Nanobody substitutions against a Clostridium SLAP domain-containing protein

Target, a SLAP domain-containing protein from Clostridium: MKHQKEFNREEALDIKLSLLEKDKEVMSKVQKEILEEELDELGPIKEGEINVAGIYAYDLGDKYEVKAYLRNGIEKQINFEEIPFKIINSKGELLASQTFDLKSMGNIPSYCARPCVLY

Starting nanobody, numbered sequentially along the chain: EVQLQASGGGLVQPGGSLRLSCAASGIVDAIRYTSWYRQAPGKQREVVATIFRDGRTAYQDSVEGRFTISRDMAKNTVYLQMNSLKPEDTAVYFCNARVYVNGPVNYWGQGTQVTVSS

Structure prediction before any mutation:
């Protein structure tokens, strides 16, 4: 017997944006459009999947500006603390390696994604 | 694979106008949307305006009605017409293209300085 309905629900999750309260208050229309486009291009995640999905890294000269999404695909809130990042170019060459402190991103609710910009 | 050349910055008095240009070359057919960002001294870089492949546009609240993003398909160039400029618009402006070729990639142009001062 096939369990397609439960299989589809378990295989691909509709994951929602979860912004910090301070960010909700200042989000403009263009920011909303960009966040929705970015989340859509990242695609769904599976039940049990937790990841950090990068959007871009921009060279500021003395540091990088990194945009990423913290994605929670489990049925409980989670908290990210420190995440190592490697920034590579399109040729696979390592440009930078550093650890980011994500404690300020707070708890990520079940089945949510939170955008962050890191320095 | 995509190169962006931003230009058109300068010094202008309050109430004045400037037009920024972002000329794209390379595999431009893969561009999904083009945005203008700005970064003022001591502030984070913020998106100002975006034009999507289908021609839809979106703006930051503080510039809506004063700035217009547009595209010349023949020249592969995106413009930001900035009218009624205020000192608060002073920043380095960057263009950005989101491109889908074997996955999404951002390309950034060099910044162009806009200074609004009396």
């Amino acid at each position: 017997m096939k369990h397609q309905k439960e299989f589809n629900r378990e295989e691909a999750l509709d994951i929602k944006l979860s912004l910090l309260e301070k960010d909700k208050e200042v989000m403009s229309k263009v920011q909303k459009e960009i966040l929705e486009e970015e989340l859509d291009e990242l695609g769904p995640i599976k039940e049990g999947e937790i990841n950090v999905a990068g959007i871009y890294a921009y060279d500021l000269g003395d540091k990088y500006e990194v945009k990423a999404y913290l994605r929670n695909g489990i049925e409980k809130q989670i908290n990210f603390e420190e995440i190592p990042f490697k920034i590579i170019n399109s040729k696979g060459e390592l440009l930078a390696s550093q650890t980011f402190d994500l404690k300020s991103m707070g708890n990520i609710p079940s089945y949510c994604a939170r955008p962050c910009v890191l320095y | 694979e995509v190169q962006l050349q931003a230009s058109g910055g300068g010094l202008v008095q309050p109430g004045g106008s400037l037009r920024l240009s972002c000329a794209a070359s390379g595999i431009v057919d893969a561009i999904r949307y083009t945005s203008w960002y700005r970064q003022a001294p001591g502030k984070q870089r913020e998106v100002v305006a975006t034009i999507f492949r289908d021609g839809r546009t979106a703006y930051q609240d503080s510039v809506e009605g004063r700035f217009t993003i547009s595209r010349d398909m023949a020249k592969n160039t995106v413009y930001l017409q900035m009218n009624s400029l205020k000192p608060e618009d002073t920043a380095v402006y960057f263009c950005n293209a989101r491109v889908y070729v074997n996955g999404p990639v951002n390309y950034w142009g060099q910044g162009t300085q806009v200074t609004v001062s009396s």

All structures and effects on binding here are computed predictions, not measurements.

1. The first candidate changes the binder's Phe52 to Leu in CDR2 and Tyr100 to Ile in CDR3. Phe52 rests against the target's helical residues Glu33 and Glu37, while Tyr100 touches and hydrogen-bonds to target Glu41. The candidate ranks lower than the starting design, which remains the running best. No reliable binding arrangement emerges; the aliphatic replacements may cover the helix less well than aromatic rings.

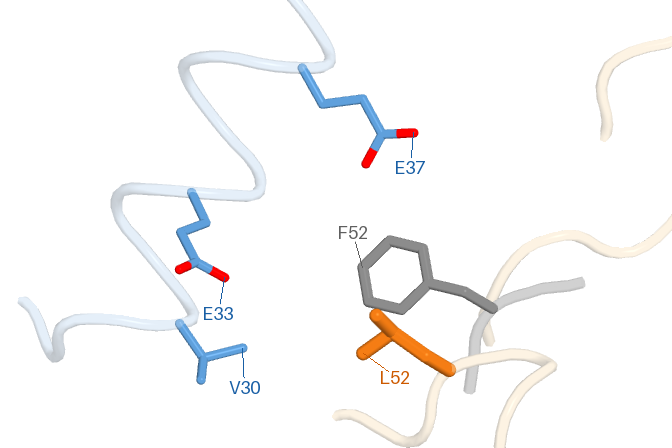
Phe52 to Leu, with the old side chain in gray, the new one in orange, and target Val30, Glu33 and Glu37 in blue. Each close-up shows one of several predicted models, with close polar atoms joined by dashes; the text counts only contacts that most of the models share.

2. Next come Tyr59 to Gln in CDR2 and Asn106 to His in CDR3. Tyr59 shares a backbone hydrogen bond with target Val30, and Asn106 bonds to the target's Ile55 backbone while touching its Tyr56. Predicted affinity is lower. The binder's placement is uncertain, but since Gln could still make a backbone bond, the change at 106 seems the likelier cause.

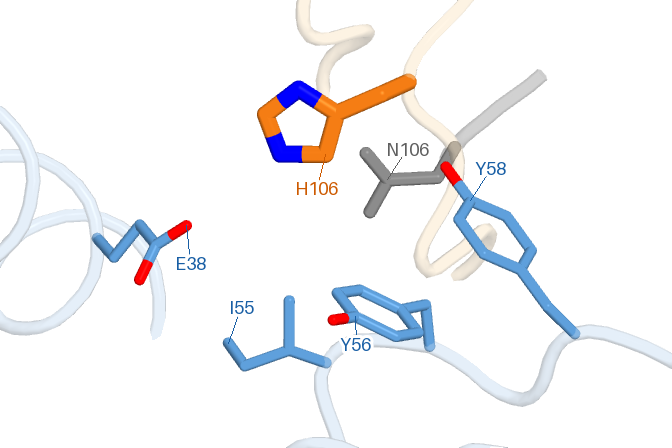
Asn106 to His, with target Glu38, Ile55, Tyr56 and Tyr58.

3. Ala58 to Asn in CDR2 is paired with Asn106 to Gln. Ala58 sits against target Val30 and Glu33, and Asn106 meets the target strand at Ile55 and Tyr56. This candidate ranks far lower. Its contacts cannot be assigned reliably, though a polar amide may suit Val30 poorly, and the extra methylene of Gln could misplace a hydrogen bond.

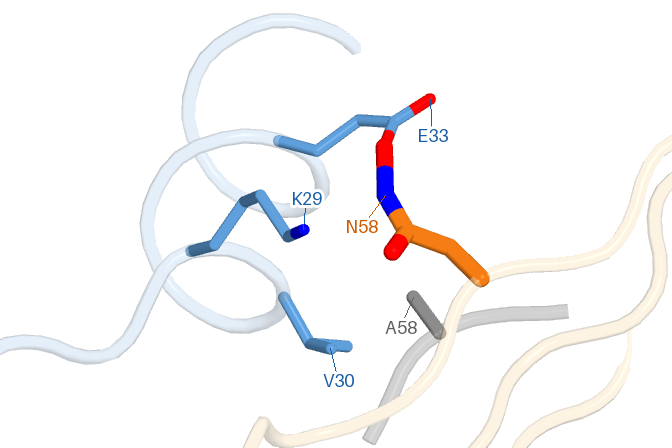
Ala58 to Asn, with target Lys29, Val30 and Glu33.

4. Within CDR3, this candidate changes Arg98 to Lys and Pro104 to Asn. Arg98 forms a salt bridge with target Glu41 and a hydrogen bond to the target's Ile55 backbone; Pro104 leans on the same glutamate. The pair is predicted to impair binding greatly, and no dependable complex results. Lys keeps the charge but may be unable to engage both partners as the branched guanidinium does, while losing Pro may loosen the loop.

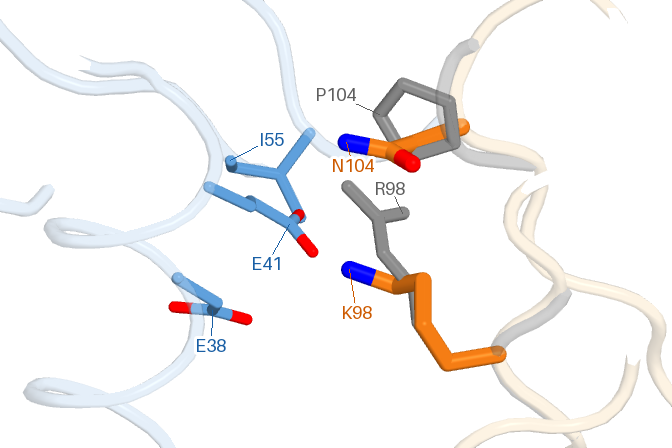
Arg98 to Lys and Pro104 to Asn, overlaid on the earlier pose, with target Glu38, Glu41 and Ile55.

5. Arg56 to Lys in CDR2 and Arg98 to Tyr alter residues that form salt bridges with target Glu33 and Glu41, respectively. The candidate is predicted to bind much more weakly. Its position on the target is unresolved. Tyr cannot supply a positive charge to Glu41, a plausible cost, although Lys56 may contribute too.

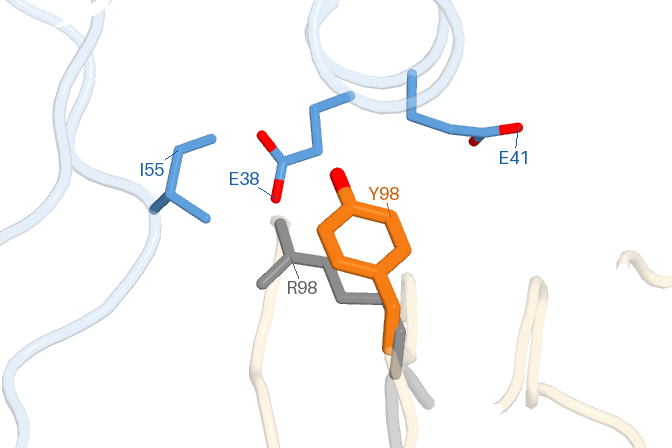
Arg98 to Tyr, with target Glu38, Glu41 and Ile55.

6. Here the substitutions are Ala58 to Arg, beside target Val30 and Glu33, and Asn106 to Leu, beside target Ile55 and Tyr56. Together they are predicted to be strongly deleterious. Without a trustworthy pose, the reasons are conjecture: Arg may crowd the site of a methyl group, and Leu has no side-chain atoms for hydrogen bonding.

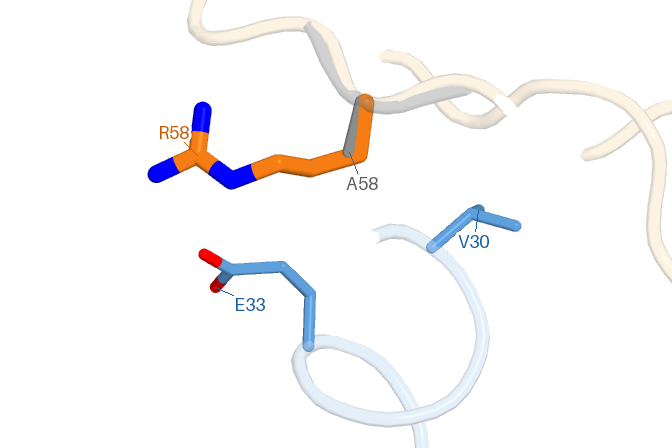
Ala58 to Arg, overlaid on the earlier pose, with target Val30 and Glu33.

7. Ala58 to Thr puts a branched side chain where Ala meets target Val30 and Glu33, and Arg98 to Asn shortens the residue linking target Glu41 and Ile55. Predicted affinity is far lower. The new contacts are uncertain, but the uncharged Asn is probably too short to span the target's helix and strand.

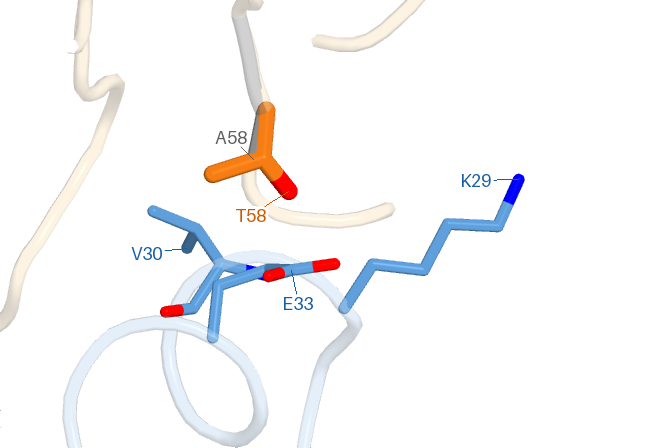
Ala58 to Thr, overlaid on the earlier pose, with target Lys29, Val30 and Glu33.

8. This candidate combines Tyr33 to Glu in CDR1 with Phe52 to Met. The binder's Tyr33 lies against target Ile34 and Glu37, and its Phe52 against target Glu33 and Glu37. It ranks far lower, with no well-defined placement. A new carboxylate facing this acidic helix is likely to be repelled, and both aromatic surfaces are gone.

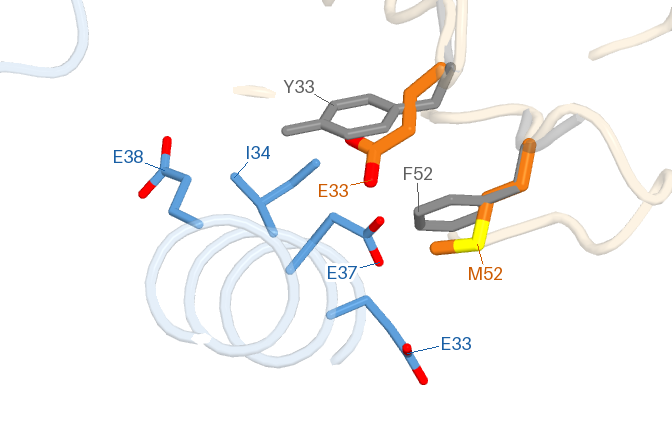
Tyr33 to Glu and Phe52 to Met, overlaid on the earlier pose, with target Glu33, Ile34, Glu37 and Glu38.

9. Arg56 to Asn and Arg98 to Asn put amides in place of the salt-bridge partners of target Glu33 and Glu41. Binding is predicted to be much weaker. The model offers no firm arrangement, but removing two positive charges plausibly reduces attraction to the glutamate-rich helix.

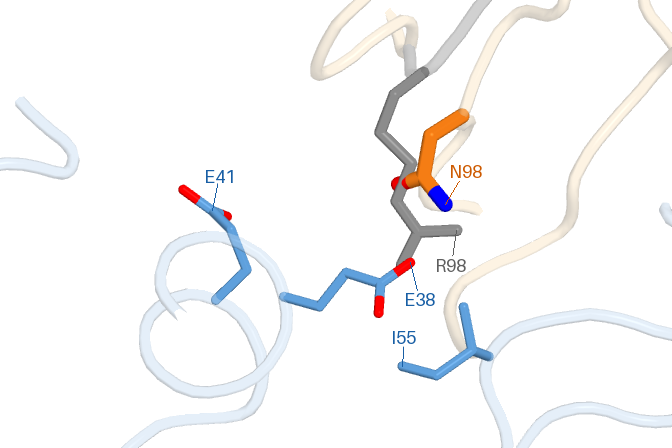
Arg98 to Asn, with target Glu38, Glu41 and Ile55.

10. Tyr33 to Gln replaces the ring against target Ile34 and Glu37, and Pro104 to Thr replaces the one against target Glu41. The candidate ranks lower. In a shifted pose, Gln33 only grazes the old partners and Thr104 meets target Ile55. Binder Arg98 gains a salt bridge to target Glu38, but the backbone bond to target Val30 and some framework contacts disappear, losses that may outweigh the gain.

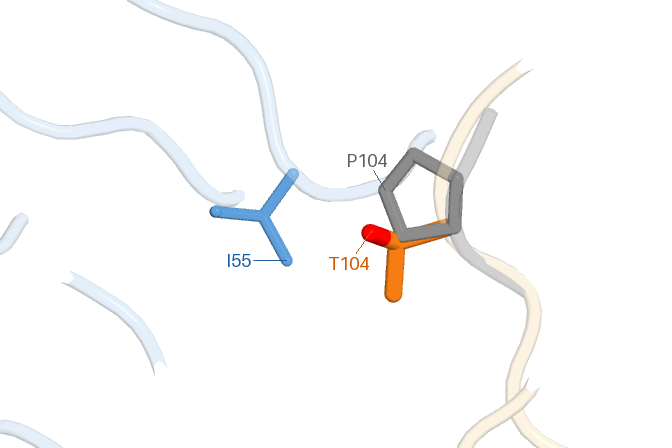
Pro104 to Thr, with target Ile55 and the old binder overlaid on the new pose.

11. Ala58 to Met accompanies Pro104 to Asn. Ala58 contacts target Val30 and Glu33, and Pro104 contacts target Glu41. The pair is predicted to impair binding, so the starting design is still the running best. Both new residues keep those partners, and Met58 also reaches target Lys29. However, the neighboring binder Tyr59 loses its backbone bond to Val30, suggesting that added bulk disturbs the local fit.

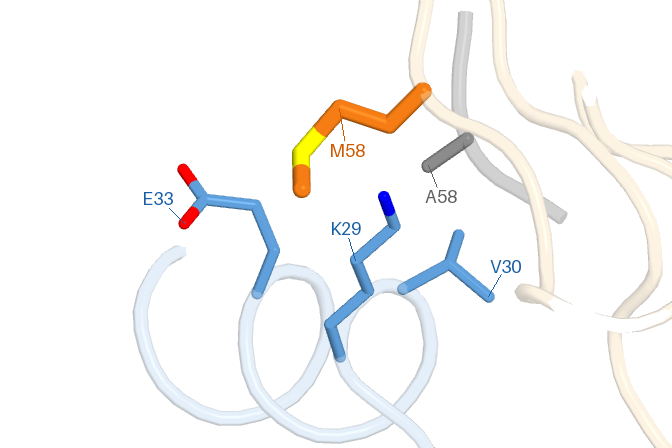
Ala58 to Met, with target Lys29, Val30 and Glu33.

12. CDR3 now receives Tyr100 to Gly and Val105 to Ala. Tyr100 touches and hydrogen-bonds to target Glu41, whereas Val105 has no consistent partner. The candidate ranks higher and becomes the running best. Gly100 makes no lasting contact, and Ala105 merely brushes target Tyr56 and Ala57. The binder shifts so that its Arg32 meets target Glu41, its Tyr33 hydrogen-bonds to target Glu38 and its Phe52 reaches target Ile34, while some framework contacts lapse. Smaller loop residues may let it settle differently against the helix.

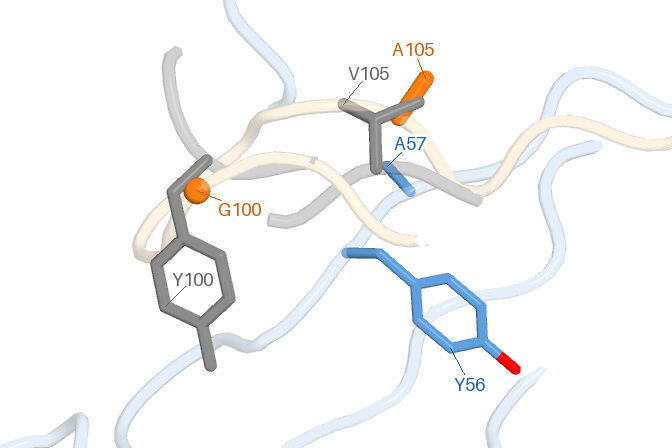
Tyr100 to Gly and Val105 to Ala, with target Tyr56 and Ala57 and the old binder overlaid on the new pose.

13. On that background, CDR1 takes Asp29 to Ser and Tyr33 to Trp. Asp29 has no regular target contact; Tyr33 touches target Ile34 and hydrogen-bonds to target Glu38. The pair is predicted to be neutral and is not kept. Trp33 spreads over target Ile34, Glu37, Glu38 and Glu41, but binder Arg98 and Asn106 lose some packing against the target strand, which may cancel the gain.

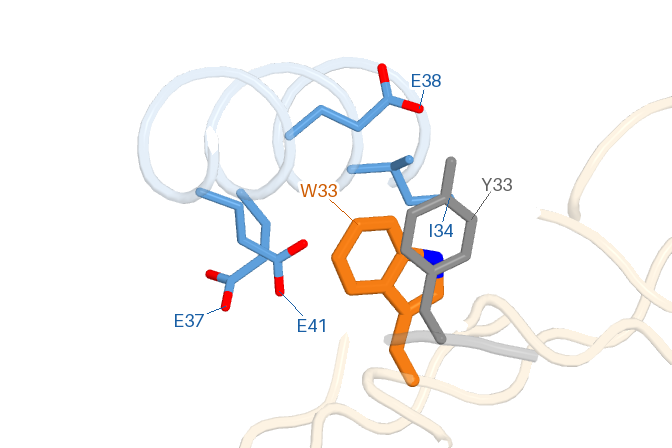
Tyr33 to Trp, with target Ile34, Glu37, Glu38 and Glu41.

14. The next candidate carries Val28 to Thr in CDR1 and Val101 to Asp in CDR3. Only Val101 has a persistent contact, with target Glu41. Predicted affinity is higher, and both substitutions join the running best. Neither new residue steadily engages the target. Elsewhere, binder Tyr33, Val47 and Arg98 gain packing with target Glu37, Ile34 and Glu41, respectively, while binder Arg56 loses a salt bridge to Glu37. These contacts do not clearly explain the result.

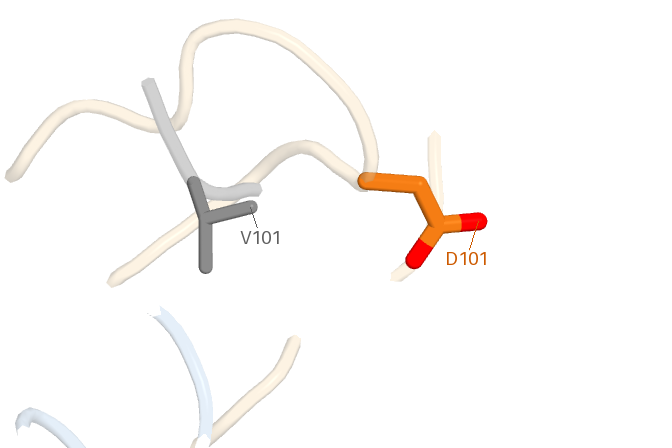
Val101 to Asp, with the old binder overlaid on the new pose and no target residue near enough to draw.

15. Tyr33 to Asn is tried with Phe52 to Trp. Tyr33 now touches target Glu37 and hydrogen-bonds to target Glu38, while Phe52 lies on target Glu33 and Glu37. The candidate ranks about the same, leaving the running best unchanged. Asn33 scarcely reaches target Ile34, and Trp52 keeps the old ring's partners. New salt bridges from binder Arg98 to target Glu37 and Glu38 may offset the lost contacts.

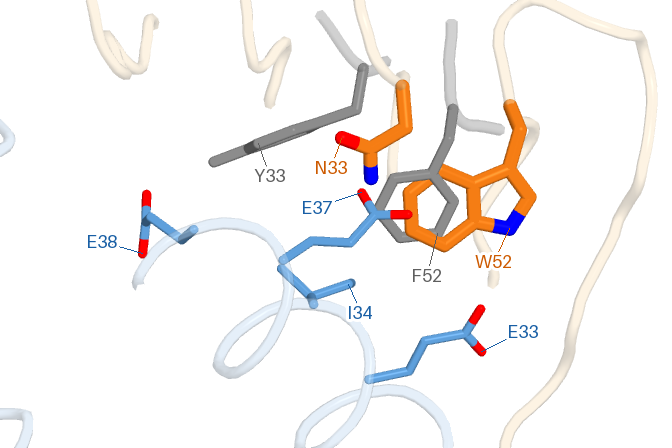
Tyr33 to Asn and Phe52 to Trp, with target Glu33, Ile34, Glu37 and Glu38.

16. In CDR2, Thr50 to Phe enlarges a residue touching target Ile34, and Ala58 to Arg enlarges one touching target Val30 and Glu33. This candidate is predicted to bind far more weakly. Phe50 contacts target Ile34 and Glu38, and Arg58 forms a salt bridge with target Glu37, but the binder moves and its framework Val47 leaves Val30. The added bulk probably forces a less favorable fit despite the new pairing of charges.

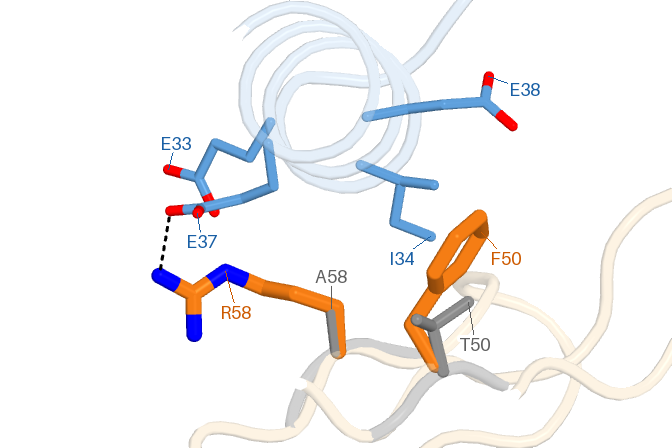
Thr50 to Phe and Ala58 to Arg, with target Glu33, Ile34, Glu37 and Glu38 and the old binder overlaid on the new pose.

17. Asp29 to Ser and Tyr33 to Trp return, now alongside the binder's Thr28 and Asp101. Asp29 still lacks a stable partner, and Tyr33 contacts target Glu37 and Glu38. The pair is predicted to improve binding and enters the running best. Ser29 has no consistent contact, Trp33 covers target Ile34, Glu37 and Glu38, and binder Arg56 regains its salt bridge to Glu37. Unlike in candidate 13, no strand packing is lost, which may let the broader ring pay off, although a role for Ser29 cannot be excluded.

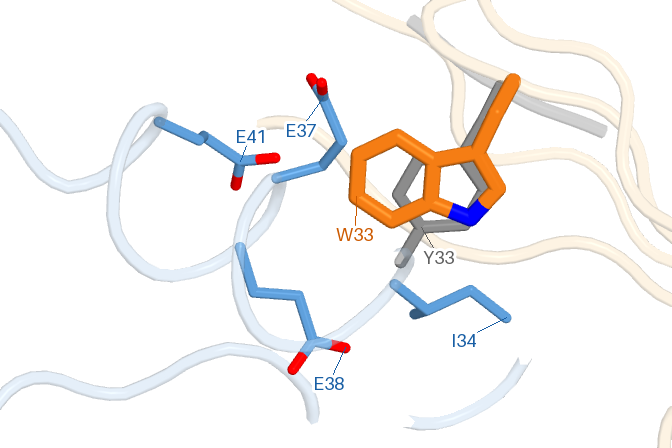
Tyr33 to Trp, shown with target Ile34, Glu37, Glu38 and Glu41.

The overall best is candidate 17: EVQLQASGGGLVQPGGSLRLSCAASGITSAIRWTSWYRQAPGKQREVVATIFRDGRTAYQDSVEGRFTISRDMAKNTVYLQMNSLKPEDTAVYFCNARVGDNGPANYWGQGTQVTVSS

It carries Val28 to Thr, Asp29 to Ser, Tyr33 to Trp, Tyr100 to Gly, Val101 to Asp and Val105 to Ala. It ranks far higher than the starting design, and its interface is predicted with moderate confidence.

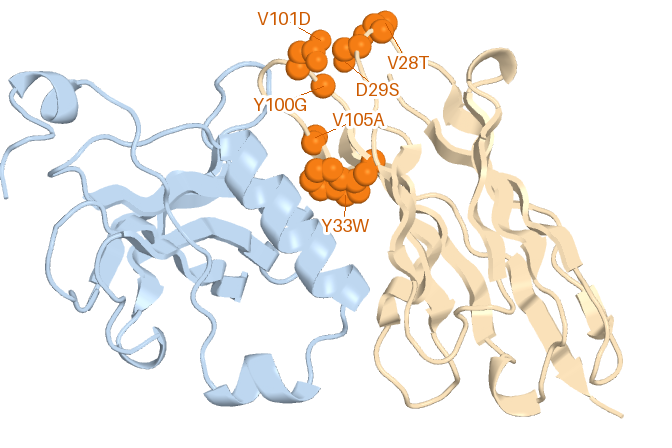
The final complex, with the target in pale blue, the binder in pale orange and side chains that differ from the start as orange spheres.

For this target, the predictions favor a binder that meets the acidic helix with arginines and aromatic rings. Binder Arg98 links target Glu41 to the Ile55 backbone, and binder Arg56 pairs with target Glu33 and Glu37. Every candidate replacing Arg98 ranks far lower, even with Lys. The binder's Trp33 and Phe52 cover target Ile34 and nearby glutamates, although Asn33 is tolerated alongside Trp52.

Around this core, the predictions favor keeping the binder's small Ala58 and hydrophobic Val47 against target Val30, its Pro104 against target Glu41, its Asn106 and Trp108 against target Tyr58, and its acidic Asp61 and Glu64 beside target Lys29. Small residues at binder positions 100 and 105 are favored together, as are Thr28 and Asp101, despite little direct contact.

The predictions disfavor larger residues at binder position 58, replacement of Arg98, Pro104 or Asn106, and loss of the rings at both 33 and 52. Because substitutions come in pairs throughout, each single-position preference is an inference, and the same pair can be predicted neutral in one background and beneficial in another.